Engineer: The target is a polyketide cyclase/dehydrase from Methylotuvimicrobium, possibly a single domain of it.

Target sequence: MPDFSLNTTWLIPSPIETVWFYLIRPETWPDWWRYVDSVENISSGASKIPNNKRRIYWKTRLPYRLVIELTVTRAIEHRYLAVKVQGDLVGSGHCRVSGNAESTRLEFDWHVATCKPWMNRFAFLCRPIFEWNHAQVMKEGERGLVYLTTLKNSSIT

Starting minibinder sequence: EMSELEELLEDAREMRDQFREFRRQMRYDEDDDYSEDDRRFLNRRVDAMDRAYDFVYRAYRRSQ

Modelled complex:
């Protein structure tokens, strides 16, 4: 079954602690991430990471909706986040975090498959559009987080 | 095999129909978020999917 490997880098001119705060709190994502419609907390917070499973309702650049569940499988504060992906997409995601008090770099890597047989069978034809769509969703996430985290700085004037 | 070819045709039809619907909705996007390059890119993808469907359909008909 063909997998989609989706890679994106965000450069946020904000402190690593601030960026990490919003990254690990999907309940905030609808407030700054254009394509995140809503987030449900699935009460399986038995791990040390509060509310480690979330159901996320995504819009996309295409007239296409996704419902995925992200389960945090590993978190290293300010450095690394790994998730299991279930629902309309199945697979895993990783985010490597680096930076300092001035700026933060997030490197996202997703390895996912769709449950739709026609997408898998015609992956060669579908891949450019889904890669384009993923890039649009991620670009708006970067833009939203930059705006959110730099809005506070601009309000200091 | 015939059941494999029928499955392939069904998948190709679903692909074509979905991307034709995407193209249709691009025309009515009130925000006009799509650049001309984006529209051209998506149109070329839909054309390729139409051709893939036509190829599979003709193969299916020949097997009847």
């Amino acid at each position: 079954m063909p997998d989609f490997s989706l890679n994106t880098t965000w450069l946020i001119p904000s402190p690593i602690e601030t960026v990490w705060f919003y990254l690990i709190r999907p309940e905030t994502w609808p407030d700054w991430w254009r394509y995140v419609d809503s987030v449900e907390n699935i009460s399986s917070g038995a791990s040390k990471i509060p509310n480690n499973k979330r159901r996320i309702y995504w819009k996309t650049r295409l007239p296409y909706r996704l419902v995925i569940e992200l389960t945090v499988t590993r978190a290293i504060e300010h450095r690394y986040l790994a998730v299991k992906v279930q629902g309309d997409l199945v697979g895993s995601g990783h985010c490597r975090v680096s930076g300092n008090a001035e700026s933060t770099r997030l490197e996202f890597d997703w390895h996912v498959a769709t449950c739709k047989p026609w997408m898998n069978r015609f992956a060669f034809l579908c891949r450019p559009i889904f890669e384009w769509n993923h890039a649009q969703v991620m670009k708006e996430g970067e833009r939203g987080l930059v705006y959110l985290t730099t809005l506070k700085n601009s309000s200091i004037t | 095999e015939m059941s494999e070819l029928e499955e392939l045709l069904e998948d190709a039809r679903e692909m074509r129909d979905q991307f034709r619907e995407f193209r249709r909705q691009m025309r009515y996007d009130e925000d006009d978020d799509y650049s001309e390059d984006d529209r051209r890119f998506l149109n070329r993808r839909v054309d390729a999917m139409d051709r893939a469907y036509d190829f599979v359909y003709r193969a299916y008909r020949r097997s009847q």

Analyst: All the structures and binding effects here come from computation, not from measurement.

Engineer: What does A12I do in the binder's first helix?

Analyst: It is predicted to destabilize the complex severely. The binder's Ala12 rests against the target's Phe122, and isoleucine keeps that contact, but the binder's Met49 loses the target's Cys126. A bulky, branched side chain probably doesn't fit where alanine's methyl group sits, and disturbs the packing around it.

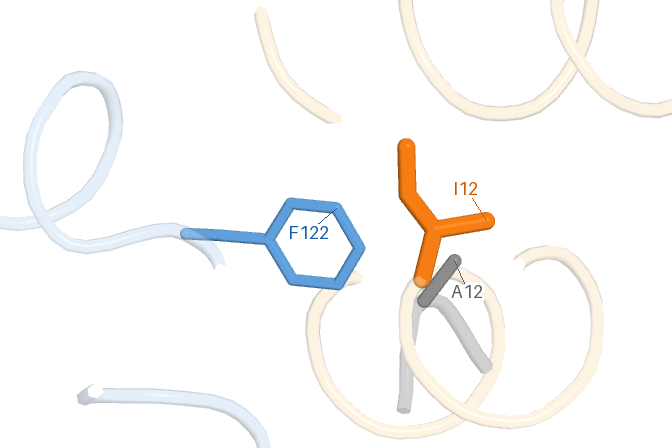
A12I beside the target's Phe122, with the old side chain in gray, the new one in orange and target residues in blue. These views use one predicted model apiece and draw its polar contacts as dashes; only those that persist from model to model count as bonds in the text.

Engineer: And D11Q, one position earlier?

Analyst: It scores level with the parent sequence, still the starting design. The binder's Asp11 lies against the target's Pro117 and Trp118 and forms a salt bridge with its Arg121. Glutamine keeps the first two contacts and hydrogen bonds to the arginine, while the binder's Met15 slips off the target's Cys126. The negative charge seems dispensable.

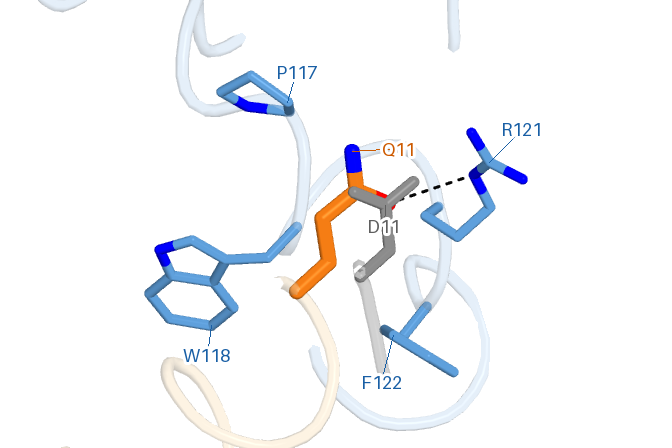
D11Q with the target's Pro117, Trp118, Arg121 and Phe122.

Engineer: What about Q25E, late in the same helix?

Analyst: The predicted effect is neutral. Glutamine and glutamate both only graze the target's Pro63, so the added charge probably has little to interact with.

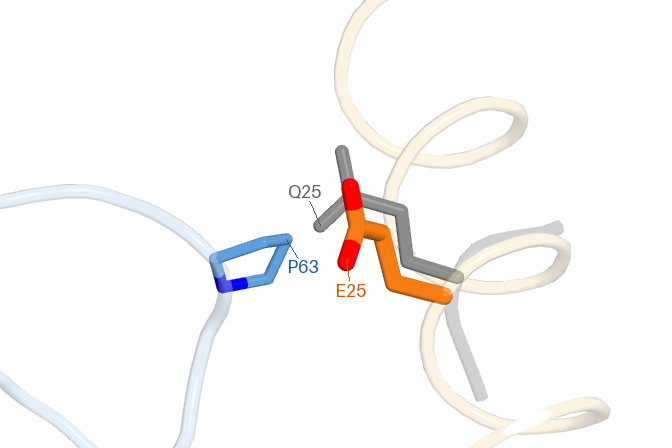
Q25E near the target's Pro63.

Engineer: How does R45M fare in the second helix?

Analyst: It scores about the same as the parent sequence. Methionine lies against the target's Ile129, much as arginine's hydrocarbon stem does. The binder's Asp38 gains a salt bridge to the target's Arg61, while the binder's Tyr34 and Leu42 both lose the target's Trp132, and Leu42 loses Ile129 too. These shifts may offset one another.

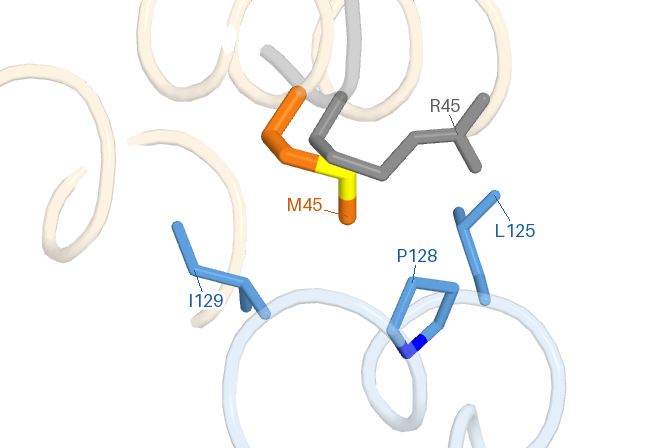
R45M with the target's Leu125, Pro128 and Ile129.

Engineer: What happens with E14Q, back in the first helix?

Analyst: Predicted stability is essentially unchanged. Either side chain leans on the target's Trp118, which suggests that this contact doesn't need a charge. The binder's Phe19 loses the target's Phe130 at no evident cost.

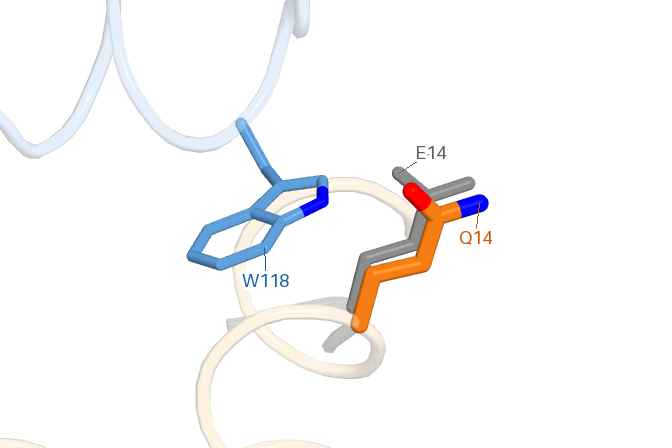
E14Q beside the target's Trp118.

Engineer: How does F22H compare, further along that helix?

Analyst: It scores below the parent sequence. The binder's Phe22 sits against Leu62 and Pro63 in a target loop. Histidine keeps both contacts and adds a hydrogen bond to the backbone of the target's Arg61. That bond apparently can't make up for putting a smaller, more polar ring against a nonpolar surface.

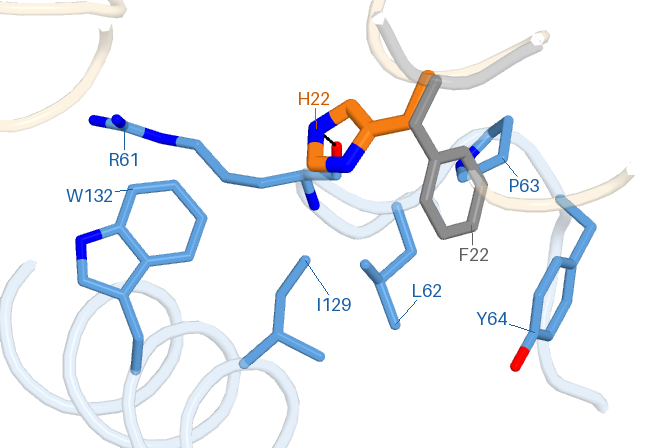
F22H with the target's Arg61, Leu62, Pro63, Tyr64, Ile129 and Trp132.

Engineer: What does A12M do?

Analyst: The predicted effect is strongly negative. Alanine nestles against the target's Phe122, but with methionine the binder has no reliably predicted placement, so its contacts can't be described. Since both branched isoleucine and flexible methionine do badly, lack of room is the likely explanation.

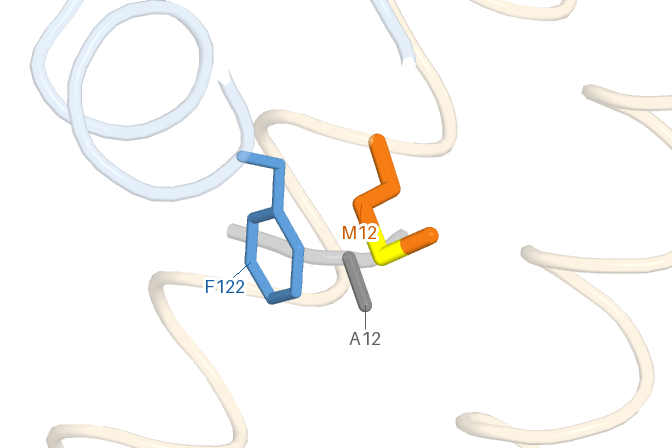
A12M with the target's Phe122.

Engineer: And E7I, near the start of the first helix?

Analyst: It scores on a par with the parent sequence. The binder's Glu7 forms a salt bridge with the target's Arg121, which isoleucine merely brushes, and the binder's Leu42 also loses the target's Trp132. A salt bridge at the rim may be worth little because water competes for both charges.

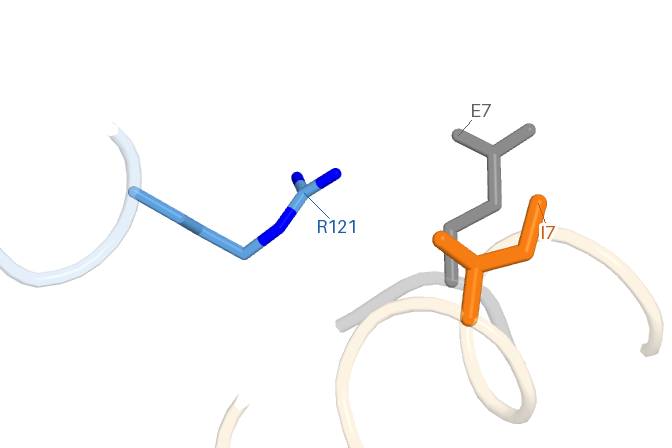
E7I near the target's Arg121.

Engineer: What is the outcome for Q25N?

Analyst: It is predicted to stabilize the complex, and this mutant becomes the parent sequence. Glutamine only skims the target's Pro63, and the shorter asparagine makes no lasting contact with the target, so the contacts don't explain the gain. An effect on the binder's own shape near the helix end is possible, but that is conjecture.

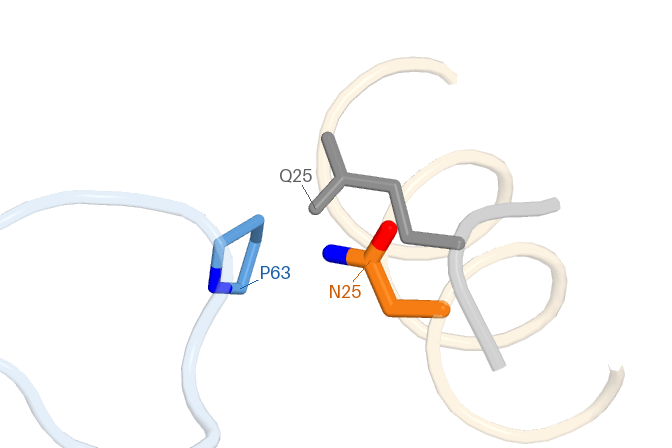
Q25N near the target's Pro63.

Engineer: With Asn25 in place, what does E21R do in the first helix?

Analyst: The predicted effect is negative. Glutamate and arginine both touch the target's Pro63, so the contacts offer no clear reason. The target's loop also carries Arg61, and a positive charge may be less welcome near it.

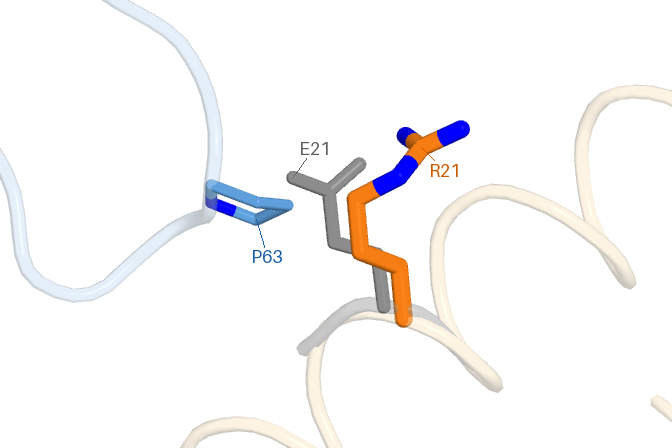
E21R beside the target's Pro63.

Engineer: How about Q18F, about a turn earlier?

Analyst: It scores above the parent sequence and is carried forward alongside Asn25. The binder's Gln18 touches the target's Pro63 and Trp118. Phenylalanine keeps those and also reaches Leu62, Tyr64 and Met119, so it probably fills a hydrophobic hollow between the target's loop and helix. Meanwhile the binder's Glu14 gains a hydrogen bond to the target's Trp118, and the binder's Arg45 loses the target's Pro128.

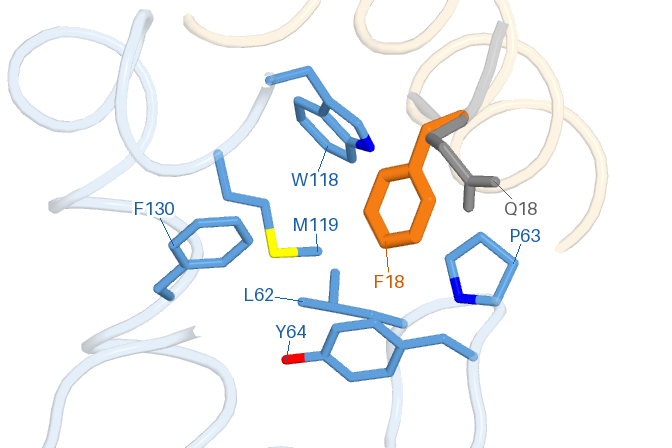
Q18F with the target's Leu62, Pro63, Tyr64, Trp118, Met119 and Phe130.

Engineer: On that background, what does L8H do early in the first helix?

Analyst: The predicted effect is negligible. Histidine lies against the target's Arg121 and Phe122 just as leucine does, although the hydrogen bond from the binder's Glu14 disappears. This position may be exposed enough to accept a polar ring.

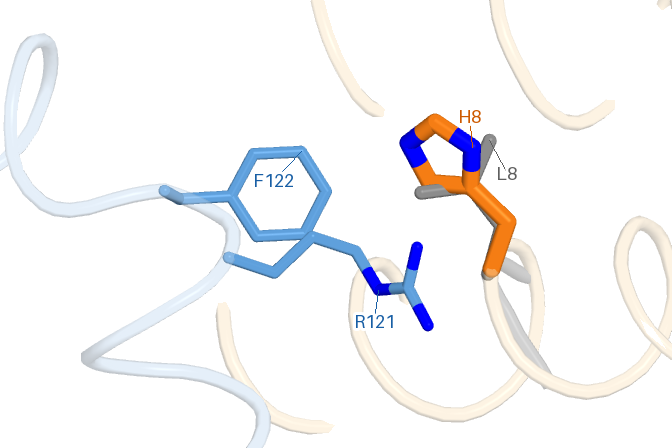
L8H with the target's Arg121 and Phe122.

Engineer: And E14D?

Analyst: It scores much like the parent sequence. The shorter aspartate still touches the target's Trp118 but lacks glutamate's hydrogen bond to it. That bond therefore seems to add little, and is unlikely to be the main source of the gain from Q18F.

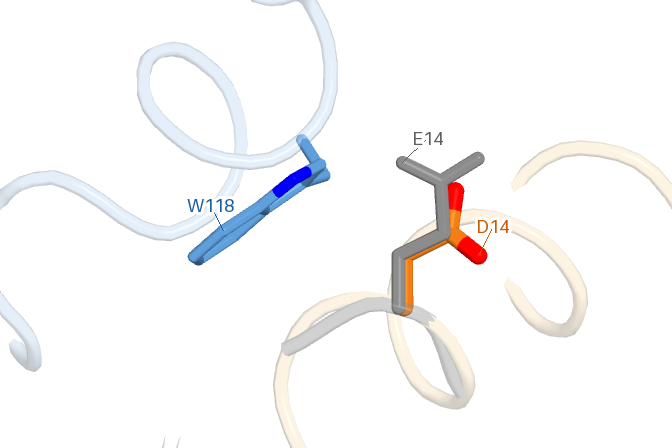
E14D beside the target's Trp118.

Engineer: What happens with F18M?

Analyst: It is predicted to destabilize the complex. Methionine retains the target's Leu62, Pro63, Tyr64 and Trp118 but loses Met119, and a new contact between the binder's Tyr34 and the target's Arg61 doesn't compensate. A broad, rigid ring probably fills this space better than either methionine or the original glutamine, so Phe18 stays.

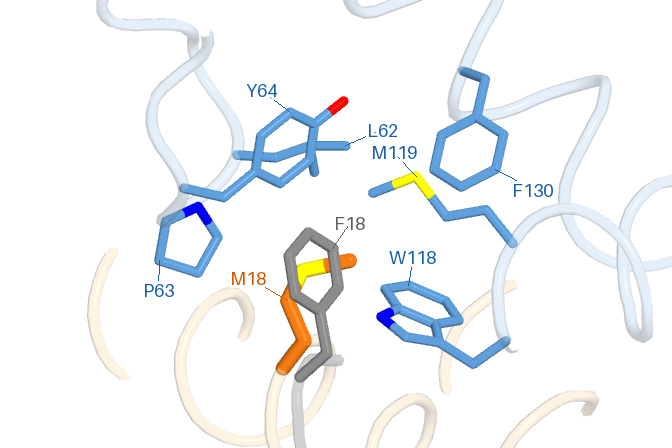
F18M with the target's Leu62, Pro63, Tyr64, Trp118, Met119 and Phe130.

Engineer: What about M15E, in the middle of the first helix?

Analyst: This mutant scores below the parent sequence. The binder's Met15 spans the target's Trp118, Phe122, Leu125 and Cys126, while glutamate keeps only the aromatic pair. Other contacts shuffle, with the binder's Leu8, Phe22 and Met49 losing ground and its Phe18 and Arg45 gaining some. The likely cost is placing a carboxylate on a hydrophobic patch, where it sheds water without finding an opposite charge.

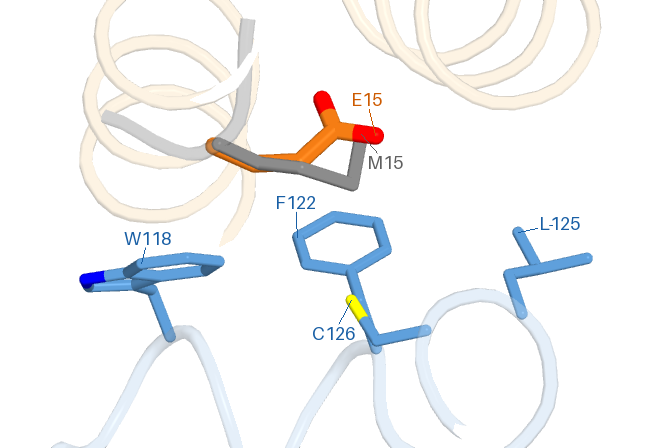
M15E with the target's Trp118, Phe122, Leu125 and Cys126.

Engineer: How does R45Y fare?

Analyst: It scores far below the parent sequence. Like arginine, tyrosine hydrogen bonds to the backbone of the target's Leu125 and touches Ile129, and it adds Pro128. Across on the binder's first helix, Phe18 gains the target's Phe130, but Phe19 loses it, Met15 loses the target's Cys126, and Glu14 loses its hydrogen bond. Since methionine is tolerated here in the starting design, the stiff ring may be shifting the binder in a way flexible chains don't.

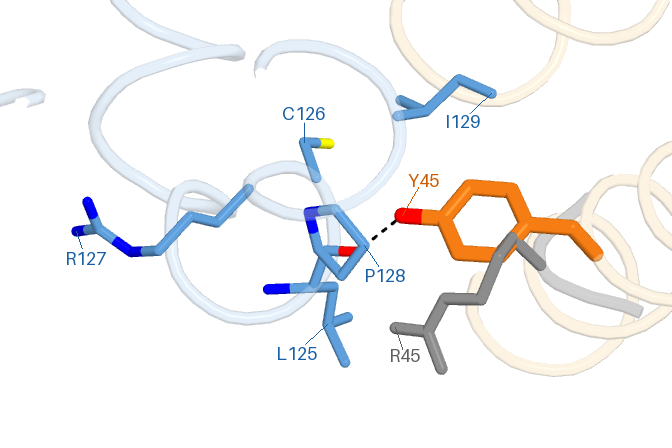
R45Y with the target's Leu125, Cys126, Arg127, Pro128 and Ile129.

Engineer: What does D11S do?

Analyst: Predicted stability hardly moves. Serine gives up the salt bridge to the target's Arg121, keeps Trp118 and picks up Phe122. The binder's Glu7 now pairs with that arginine, perhaps compensating, while the binder's Leu8 loses touch with it and Glu14's hydrogen bond goes. As with D11Q, an acid at this position appears optional.

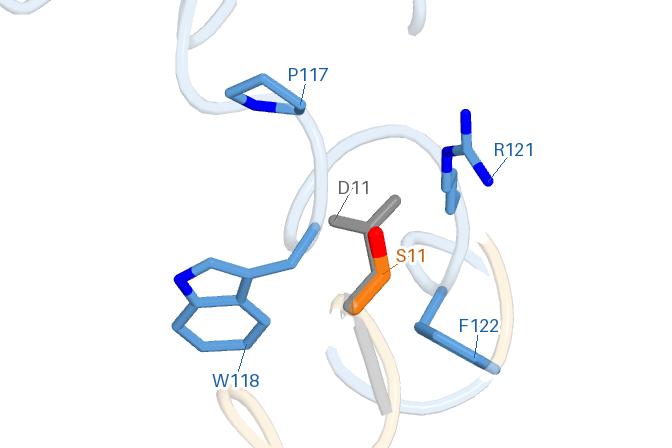
D11S with the target's Pro117, Trp118, Arg121 and Phe122.

Engineer: And A48Q, in the second helix?

Analyst: It scores even with the parent sequence. Alanine is only just in reach of the target's Leu125, and glutamine has no persistent target contact, though the binder's Arg45 regains the target's Pro128. The longer side chain probably points into solvent.

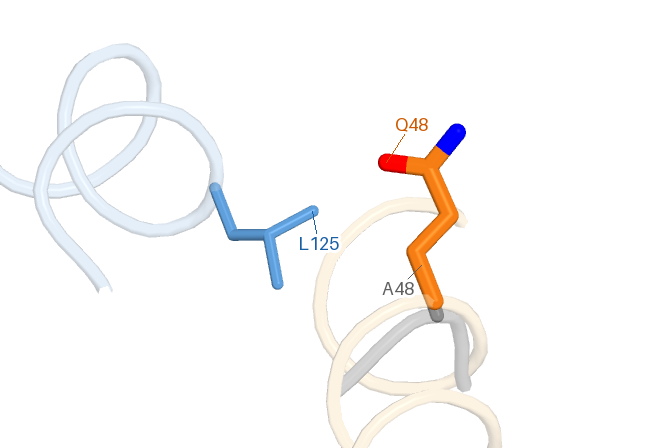
A48Q near the target's Leu125.

Engineer: What about L42K, earlier in that helix?

Analyst: It is predicted to destabilize the complex greatly. The binder's Leu42 sits against the target's Ile129 and Trp132, and lysine holds neither. The binder's Glu14, Met15 and Phe19 lose interactions too, while its Asp33 gains a salt bridge to the target's Arg143 and its Phe41 reaches Ile129. R45M loses the same leucine contacts without penalty, so the damage probably comes from introducing a charge at this nonpolar site, perhaps upsetting the binder's own packing as well.

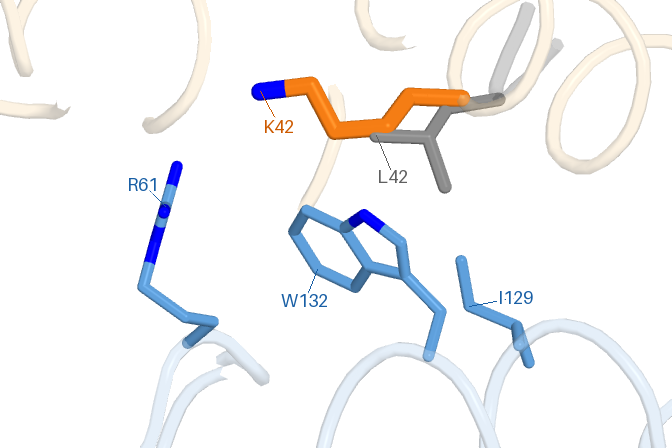
L42K with the target's Arg61, Ile129 and Trp132.

Engineer: Which design is best overall?

Analyst: The one carrying Q25N and Q18F. It scores far above the starting design, and its interface is predicted with confidence.

Final sequence: EMSELEELLEDAREMRDFFREFRRNMRYDEDDDYSEDDRRFLNRRVDAMDRAYDFVYRAYRRSQ

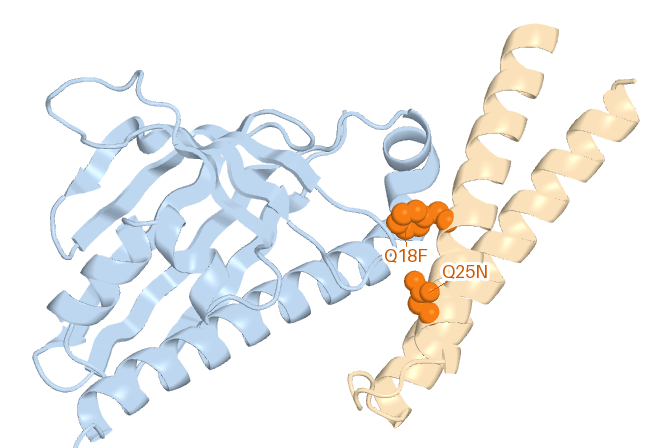
The whole final complex, with the target in pale blue, the binder in pale orange and the side chains that differ from the start as orange spheres.

Engineer: So what does this target want from a binder?

Analyst: The predictions favor nonpolar coverage of the target's helical surface from Trp118 to Trp132 and of its loop at Leu62 to Tyr64. On the binder, that means a small alanine at 12, a hydrophobic methionine at 15, phenylalanines at 18 and 22, and leucine at 42. The binder's Phe19, Phe41 and Met49 add to that coverage, though no mutation tests them directly. Position 45 suits a flexible chain such as arginine or methionine, and asparagine is preferred at 25 for reasons that remain unclear.

Binder positions 7, 8, 11, 14 and 48 tolerate the individual mutations tried, and the salt bridges to the target's Arg121 each appear expendable. The predictions argue against bulk at 12, charge at 15 or 42, methionine in place of the ring at 18, arginine at 21, histidine at 22 and tyrosine at 45, even when the replacement brings a new contact or hydrogen bond.